User: The target is a carboxypeptidase regulatory-like domain-containing protein from a Gemmatimonadota bacterium.

Target sequence: MRKSLTIALVAASALLAACSDSDNGNNRATGPAALDAGDINVDLTRDVRDNLASHFSVTAAKLPNRAADLRYDFHETSRTMAGNEGIVTGDFIFFAEGDPVEKGSLAIFYTAGQTAWFRSGLFEVSDQVAQDVHEFTVTVRDASTLRPIVGAEVEARRIEGRSTARIFTNSDGQATVQVLPGVFQIEVSRDFYTATMTDNITTVGASNQLFDIALVRIKDPVRSL

Starting minibinder: MRRYRGFIGPGMTLESLERIERALREQYAELRAAGDDEAAAEHLPLLRAFEEFVREERRAARR

Predicted starting complex, target first:
């Protein structure tokens, strides 16, 4: 009911109807060519990020620091037209603090103006993350005692991007980090230990990769003066 | 659990949504006809969710 009360439409609709006359032929220098779907310029911030963060992402509201680094990766898969409506479809991944938290499909809707497309809506189908992610399971031990290290920070950094995934080891010295496929380095750190970083790790298939990391304790440089 | 979300801006009518629904169906049919089974499988959940959304919009328009 409120949706049918877009009150400014009467004047705009009349203007659009008048502007849709074919008085100016195609292929003439006196008028612009008709827009096609190739003329759509997707603006990820305008068209995707702000709308999903404000309108669709319940998951973002659950995060401790909601103002933290929120990012969408969008991969366009198609675009088409239906009359004056343009449609761009694609896949998205929503990141919070470098971690993927939601993924799915997105359709972005556009309406043709006189010289440009403008966004008129969007539609999202999403799932909570963990259905198509890869897992690194990291066990962290003291290099001398071989006992597990509790509360060690495990950080998976994507080599080709800026996203990271970070978690702390449990009482068994173990942490499971969820990432999207790619190439990573895993850094492990803990107070009083020298931090360790792995060589590049390429995710392989749909599998959980297991790592044993030993940290060397820093000698206390105590001085009796 | 899968979730459906829609934001429909001012000026988007039920007729616009129905045109979009038709275009998405045609796109699915084209992918099937081309034998691109992977692309068709990726498209189908979006199409089904949008069809349900349009059914709800039709229902709301009738009161």
């Amino acid at each position: 009911m409120r949706k049918s009360l877009t009150i400014a439409l009467v004047a705009a609709s009349a203007l659009l109807a008048a502007c849709s006359d074919s008085d100016n032929g195609n292929n003439r220098a006196t008028g612009p060519a008709a827009l096609d779907a190739g003329d759509i310029n997707v603006d990820l911030t305008r068209d995707v990020r702000d709308n999903l963060a404000s309108h669709f992402s319940v998951t973002a509201a659950k995060l401790p620091n909601r103002a933290a680094d929120l990012r969408y990766d969008f991969h366009e898969t198609s675009r088409t037209m239906a009359g004056n409506e343009g449609i761009v479809t694609g896949d998205f991944i929503f990141f919070a603090e470098g971690d993927p938290v939601e993924k799915g499909s997105l359709a972005i809707f556009y309406t043709a103006g006189q010289t440009a497309w403008f966004r008129s809506g969007l539609f999202e189908v999403s799932d909570q993350v963990a259905q198509d992610v890869h897992e690194f399971t990291v066990t962290v031990r003291d290099a001398s005692t071989l006992r597990p290290i509790v509360g060690a920070e495990v950080e998976a950094r994507r080599i080709e991007g800026r996203s990271t995934a970070r978690i702390f080891t449990n009482s068994d010295g173990q942490a499971t980090v969820q990432v999207l496929p790619g190439v990573f380095q895993i850094e492990v750190s803990r107070d009083f230990y020298t931090a360790t970083m792995t060589d590049n790790i390429t995710t392989v298939g749909a599998s959980n990769q297991l790592f044993d990391i030993a940290l060397v304790r820093i000698k206390d440089p105590v001085r009796s003066l | 659990m899968r979730r459906y979300r829609g934001f429909i801006g001012p000026g988007m009518t039920l007729e616009s949504l129905e045109r979009i629904e038709r275009a998405l169906r045609e796109q699915y049919a084209e992918l099937r006809a081309a034998g691109d089974d992977e692309a068709a499988a990726e498209h189908l959940p979006l199409l089904r969710a949008f069809e349900e959304f349009v059914r709800e919009e039709r229902r709301a328009a009738r009161r």

Reply: All structures and effects on binding described here come from computed predictions, not laboratory measurements.

User: The first trial makes Y4F and L46Q in the binder. Tyr4, on its strand, grazes the target's Phe123, Glu124 and Val125, while Leu46, in helix 2, rests against Thr89, Ser105, Ala107 and Phe123. What happens?

Reply: Predicted affinity is much lower, and no reliable pose emerges. Polar glutamine may suit that largely nonpolar patch poorly, though the loss of the binder's Tyr4 hydroxyl could also matter.

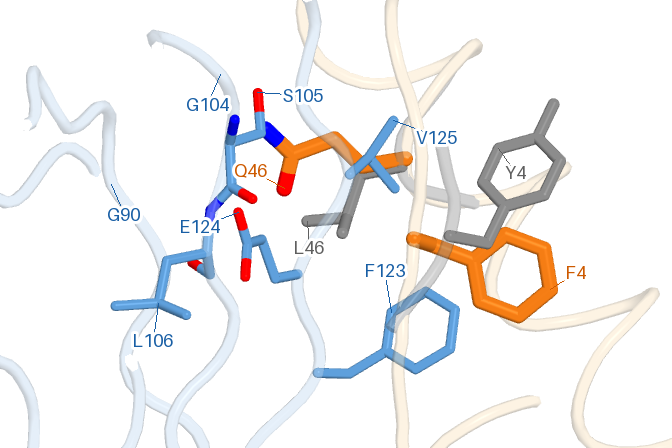
L46Q and Y4F overlaid on the earlier pose near target Ser105 and Phe123, with old side chains gray, new ones orange and target residues blue. The close-ups each come from a single predicted structure, whose polar contacts are dashed; the text goes by what most predictions agree on, which may be fewer bonds.

User: What about F7Y with I8K? On the binder's strand, Phe7 touches target Arg119 and pairs its backbone with Leu122, and Ile8 touches Phe109.

Reply: The variant ranks lower, and its placement is uncertain. Tyrosine is a modest change, so the charge brought next to target Phe109 is the likelier cause, though neither mutation is tried alone.

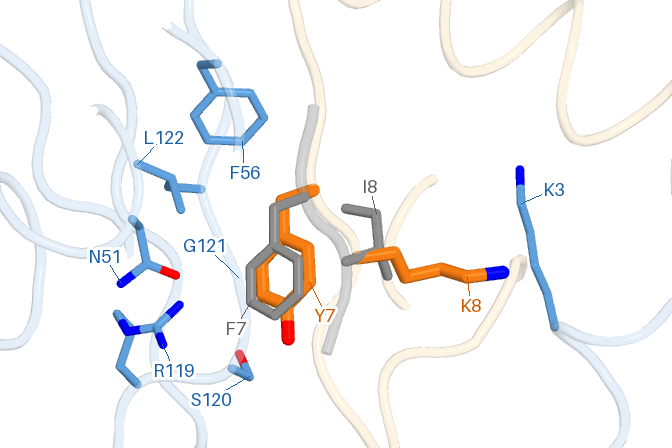
F7Y and I8K overlaid on the earlier pose near target Arg119 and Leu122.

User: And R2H with L46F? The binder's loop residue Arg2 lies against target Val125 and Asp127, and its Leu46 sits on the patch around Ala107.

Reply: This pair is far less likely to bind, by the model, which settles on no pose. Phenylalanine keeps the position nonpolar but may be the wrong shape for it, or the arginine may be missed.

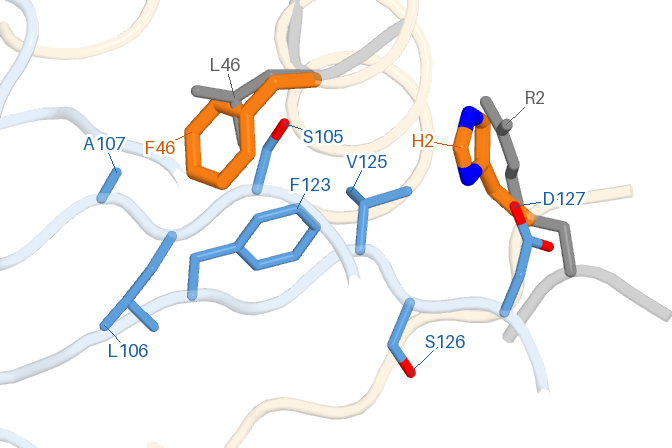
L46F and R2H overlaid on the earlier pose near target Ala107, Phe123 and Asp127.

User: In helix 1, binder Arg19 forms a salt bridge with target Glu85. What does R19Y do?

Reply: It is predicted to diminish binding sharply, leaving no dependable pose. Tyrosine cannot supply the charge pairing, which suggests that this bridge helps anchor the helix. The starting design remains the current lead.

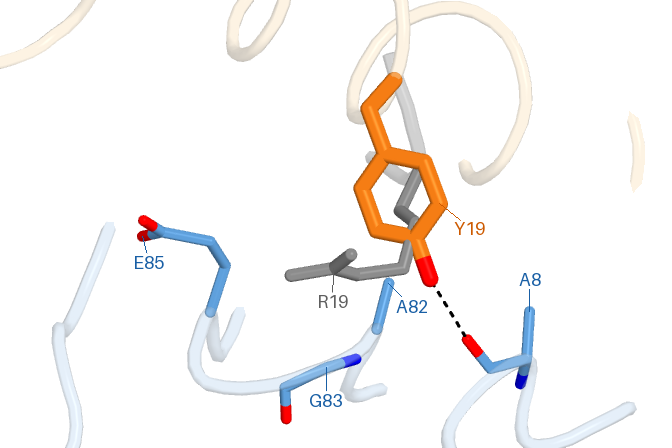
R19Y near target Ala82 and Glu85.

User: Next come F7E and Q27I. Binder Phe7 leans on target Arg119, and Gln27, in helix 1, hydrogen bonds to Ser78.

Reply: Predicted affinity is higher, and this becomes the current lead. Glu7 forms a salt bridge with target Arg119 and lies against Leu122, keeping the backbone pairing, although it also approaches the like-charged Asp50. Ile27 nestles against target Ser78 and Thr80. The charge pairing, the nonpolar packing or both could account for the gain.

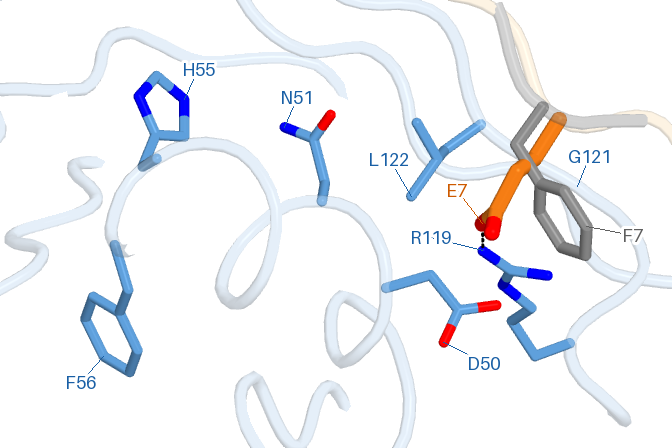
F7E near target Asp50, Arg119 and Leu122.

User: How do R5N, E42H and F53M fare? The binder's strand residue Arg5 contacts target Ser54 and His55 and forms a salt bridge with Glu124. In helix 2, Glu42 sits near the like-charged Asp91, and Phe53 touches Phe123.

Reply: The predicted effect is strongly negative. Asn5 hydrogen bonds to target His55 and Glu124, His42 hydrogen bonds to Asp91, and Met53 still reaches Phe123. These contacts look reasonable and do not fully explain the drop, though losing the salt bridge or the aromatic ring may contribute.

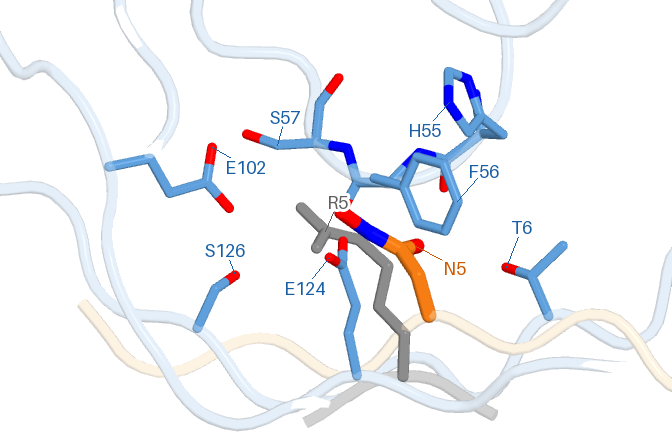
R5N near target His55, Glu102 and Glu124.

User: Gly6, on the binder's strand, only brushes target Leu122 and Phe123. What comes of G6S?

Reply: It ranks higher and joins the current lead. Ser6 now rests against target Phe123. A small side chain probably fills space that glycine leaves empty, and it may also steady the strand.

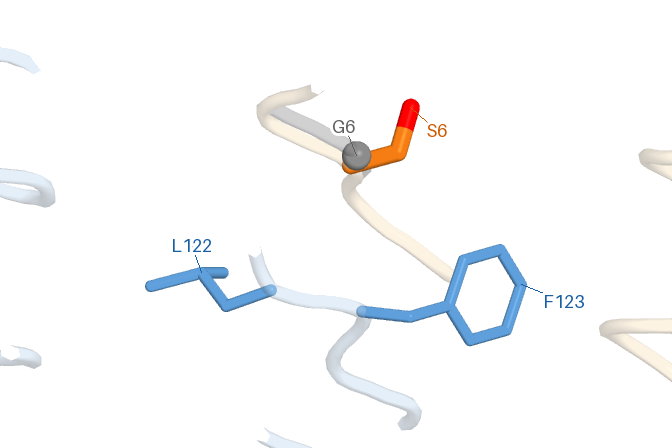
G6S beside target Leu122 and Phe123.

User: Consider S16P, F50I and F53M. Ser16, in the binder's helix 1, hydrogen bonds to target Glu85. In helix 2, Phe50 contacts Phe109 and Phe123, and Phe53 contacts Phe123.

Reply: Predicted affinity is far lower, with no trustworthy pose. Proline removes a hydroxyl and can distort a helix, while the other mutations strip aromatic rings from the interface. Any of these could be responsible.

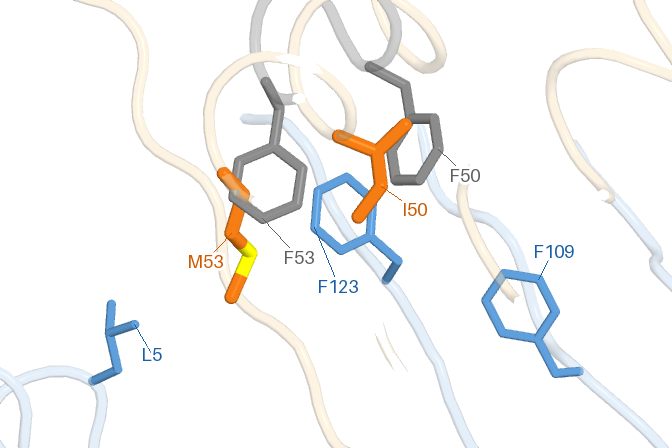
F50I and F53M near target Phe109 and Phe123.

User: What about L24R and I27V, both in helix 1? Binder Leu24 skims target Ile87 and Thr89, and Ile27 sits against Ser78.

Reply: The variant ranks much lower and cannot be placed reliably. Arginine may push a charge into a sheltered nonpolar spot, and valine may be too short to maintain the packing.

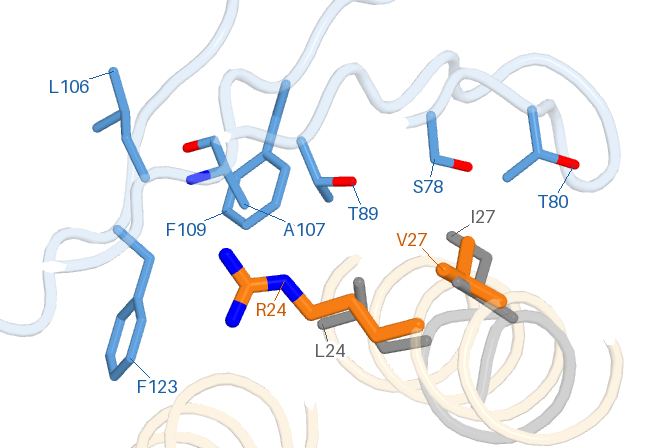
I27V and L24R overlaid on the earlier pose near target Ser78, Thr80 and Thr89.

User: Then E7R with F50Q? Binder Glu7 touches target Asn51 and pairs with Arg119, while Phe50 meets Phe109 and Phe123.

Reply: Together they are predicted to diminish binding greatly, and the pose is unresolved. Arg7 would face another positive charge, and Gln50 would offer a polar group to aromatic rings, so both are plausible causes.

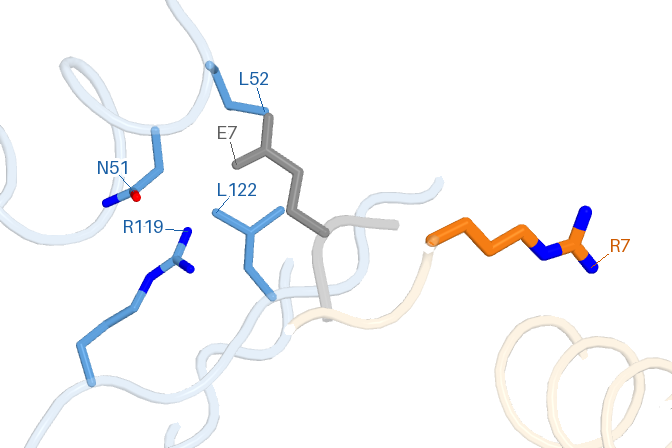
E7R overlaid on the earlier pose near target Asn51 and Arg119.

User: How does I8Y do alone? The binder's Ile8 lies against target Phe109.

Reply: The predicted effect is strongly negative. Tyr8 loses that contact and only grazes target Ser120 and Gly121, and a backbone hydrogen bond between binder Arg2 and target Asp127 disappears. The position seems to need a compact nonpolar side chain, which would also fit the I8K result.

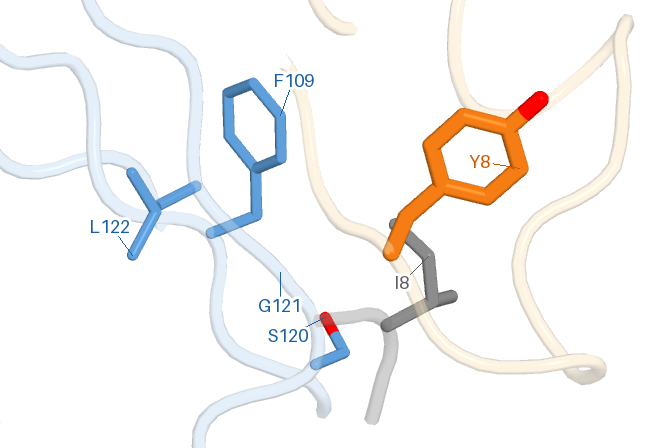
I8Y near target Phe109, Ser120 and Gly121.

User: Now take R5S, E7T and A49F. Binder Arg5 hydrogen bonds to target His55, Glu7 pairs with Arg119, and Ala49, in helix 2, touches Phe123.

Reply: This design is less likely to bind, by the model. Ser5 and Thr7 keep only their backbone bonds to target Glu124 and Leu122, while Phe49 reaches Val125 as well as Phe123. The extra packing apparently fails to offset the lost side-chain interactions.

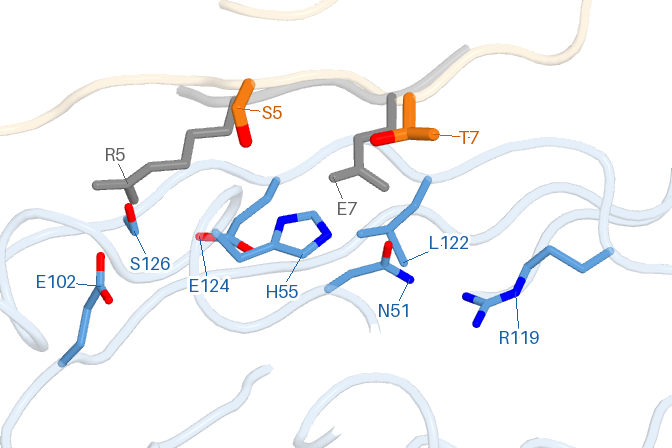
R5S and E7T near target His55, Arg119 and Glu124.

User: What of R19K with F50I? Binder Arg19 touches target Ala82 and pairs with Glu85, and Phe50 spans Phe109 and Phe123.

Reply: Predicted affinity is much lower. Lys19 loses the salt bridge and just skims target Ala82 and Asn84, while Ile50 keeps Phe123 but loses Phe109. Binder Ile20 and Leu46 also lose contact with target Glu85 and Ser105, respectively. Keeping a charge or a nonpolar character may not suffice without the original reach.

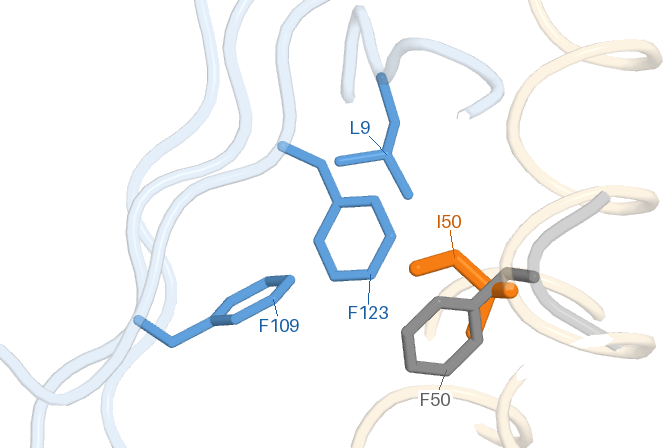
F50I near target Phe109 and Phe123, with the old binder overlaid on the new pose.

User: And M1A, R3M and F50K? The binder's terminal Met1 brushes target Ser126, Asp127 and Gln128, Arg3 pairs its backbone with Ser126, and Phe50 rests on Phe109 and Phe123.

Reply: The combination ranks far lower and yields no convincing pose. Methionine could keep the backbone pairing, so I suspect the lysine charge against the target's aromatic rings, although this trial does not isolate it.

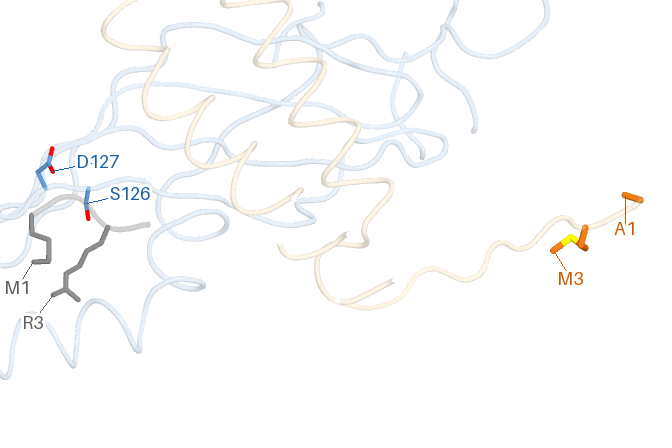
R3M and M1A overlaid on the earlier pose near target Ser126 and Asp127.

User: What follows from R2E, I20F and I27L? Binder Arg2 touches target Val125 and forms a salt bridge with Asp127. In helix 1, Ile20 contacts Glu85, Ile87 and Phe109, and Ile27 contacts Ser78.

Reply: The variant is much less likely to bind, by the model, and its pose shifts. Glu2 only grazes target Ser126, while Phe20 and Leu27 keep the same partners. The reversed charge may be repelled by target Asp127, and the larger ring may displace the helix.

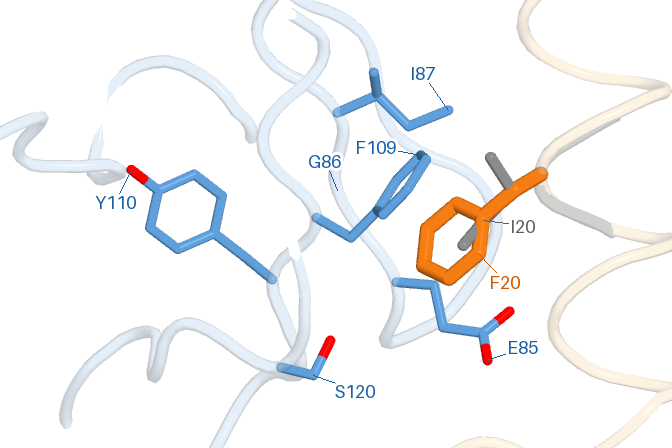
I20F near target Glu85, Ile87 and Phe109, with the old binder overlaid on the new pose.

User: How about L24I, L46A and F53V? Binder Leu24 lightly contacts target Ile87 and Thr89, Leu46 covers the patch around Ala107, and Phe53 meets Phe123.

Reply: The predicted effect is heavily negative, and the binder moves. Ile24 now meets target Ala14, Ala46 just brushes target Ile7 and Phe123, and Val53 has no lasting contact. Binder Gly11 gains a backbone bond to target Thr111, but Ile8 and Ile20 lose contacts. Shrinking the helix 2 side chains probably removes packing that holds the pose.

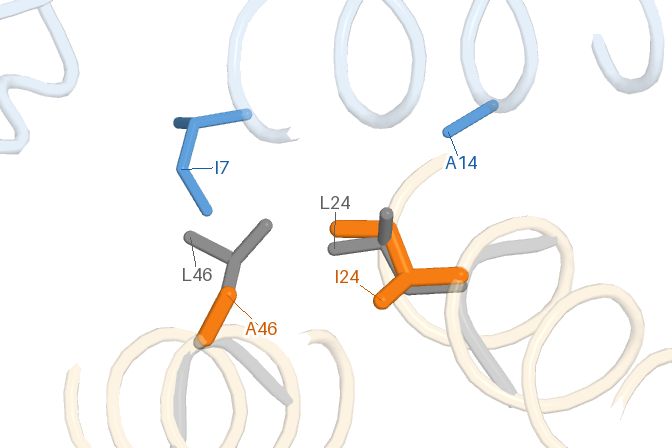
L46A and L24I near target Ile7 and Ala14, with the old binder overlaid on the new pose.

User: What about L31Y, E42R and F50W? Leu31, in the binder's helix 1, has no persistent target contact, Glu42 sits near target Asp91, and Phe50 contacts Phe109 and Phe123.

Reply: These mutations are predicted to boost binding, and they enter the current lead. Tyr31 hydrogen bonds to the backbone of target Thr77. Arg42 replaces a likely repulsion with a salt bridge to Asp91 and has a backbone hydrogen bond involving Ser105. Trp50 keeps both aromatic partners with a broader ring. Each could help, but their shares cannot be separated.

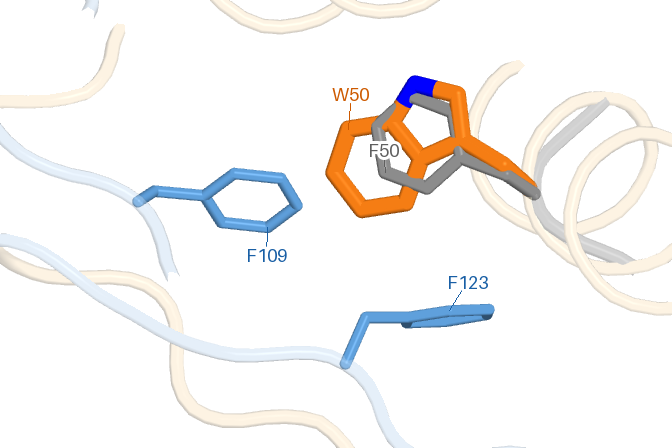
F50W against target Phe109 and Phe123.

User: Which design is best overall?

Reply: The one carrying G6S, F7E, Q27I, L31Y, E42R and F50W. It ranks far higher than the start, and its predicted interface is confident.

Final sequence: MRRYRSEIGPGMTLESLERIERALREIYAEYRAAGDDEAAARHLPLLRAWEEFVREERRAARR

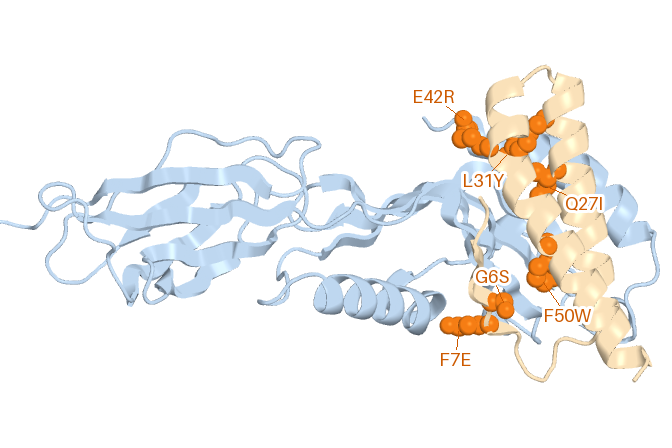
The whole final complex, with the target pale blue, the binder pale orange and side chains that differ from the start as orange spheres.

User: So what does this target want from a binder?

Reply: The predictions favor a strand that pairs its backbone along target Ser120 to Ser126, backed by helices covering the nonpolar face around Phe109 and Phe123. On the binder, that face is served by a large aromatic at position 50, Phe53, Leu46 and Ile20, with a small serine at 6. Isoleucine at 8 is worth keeping, although its contact is not evident in the final model.

Around this core, the predictions favor complementary charges: binder Arg19 for target Glu85, Arg5 for Glu102 and Glu124, Glu7 for Arg119, and Arg42 for Asp91. Binder Ser16, Ile27 and Tyr31 add contacts with target Glu85, Ser78 and Thr77, respectively.

They disfavor polar or smaller side chains at binder positions 46 and 50, bulky rings at 8, 20 and 46, charges at 8 and 24, and replacing Arg19. Only the mutations G6S, I8Y and R19Y are tried alone, so the other preferences are inferred from combinations.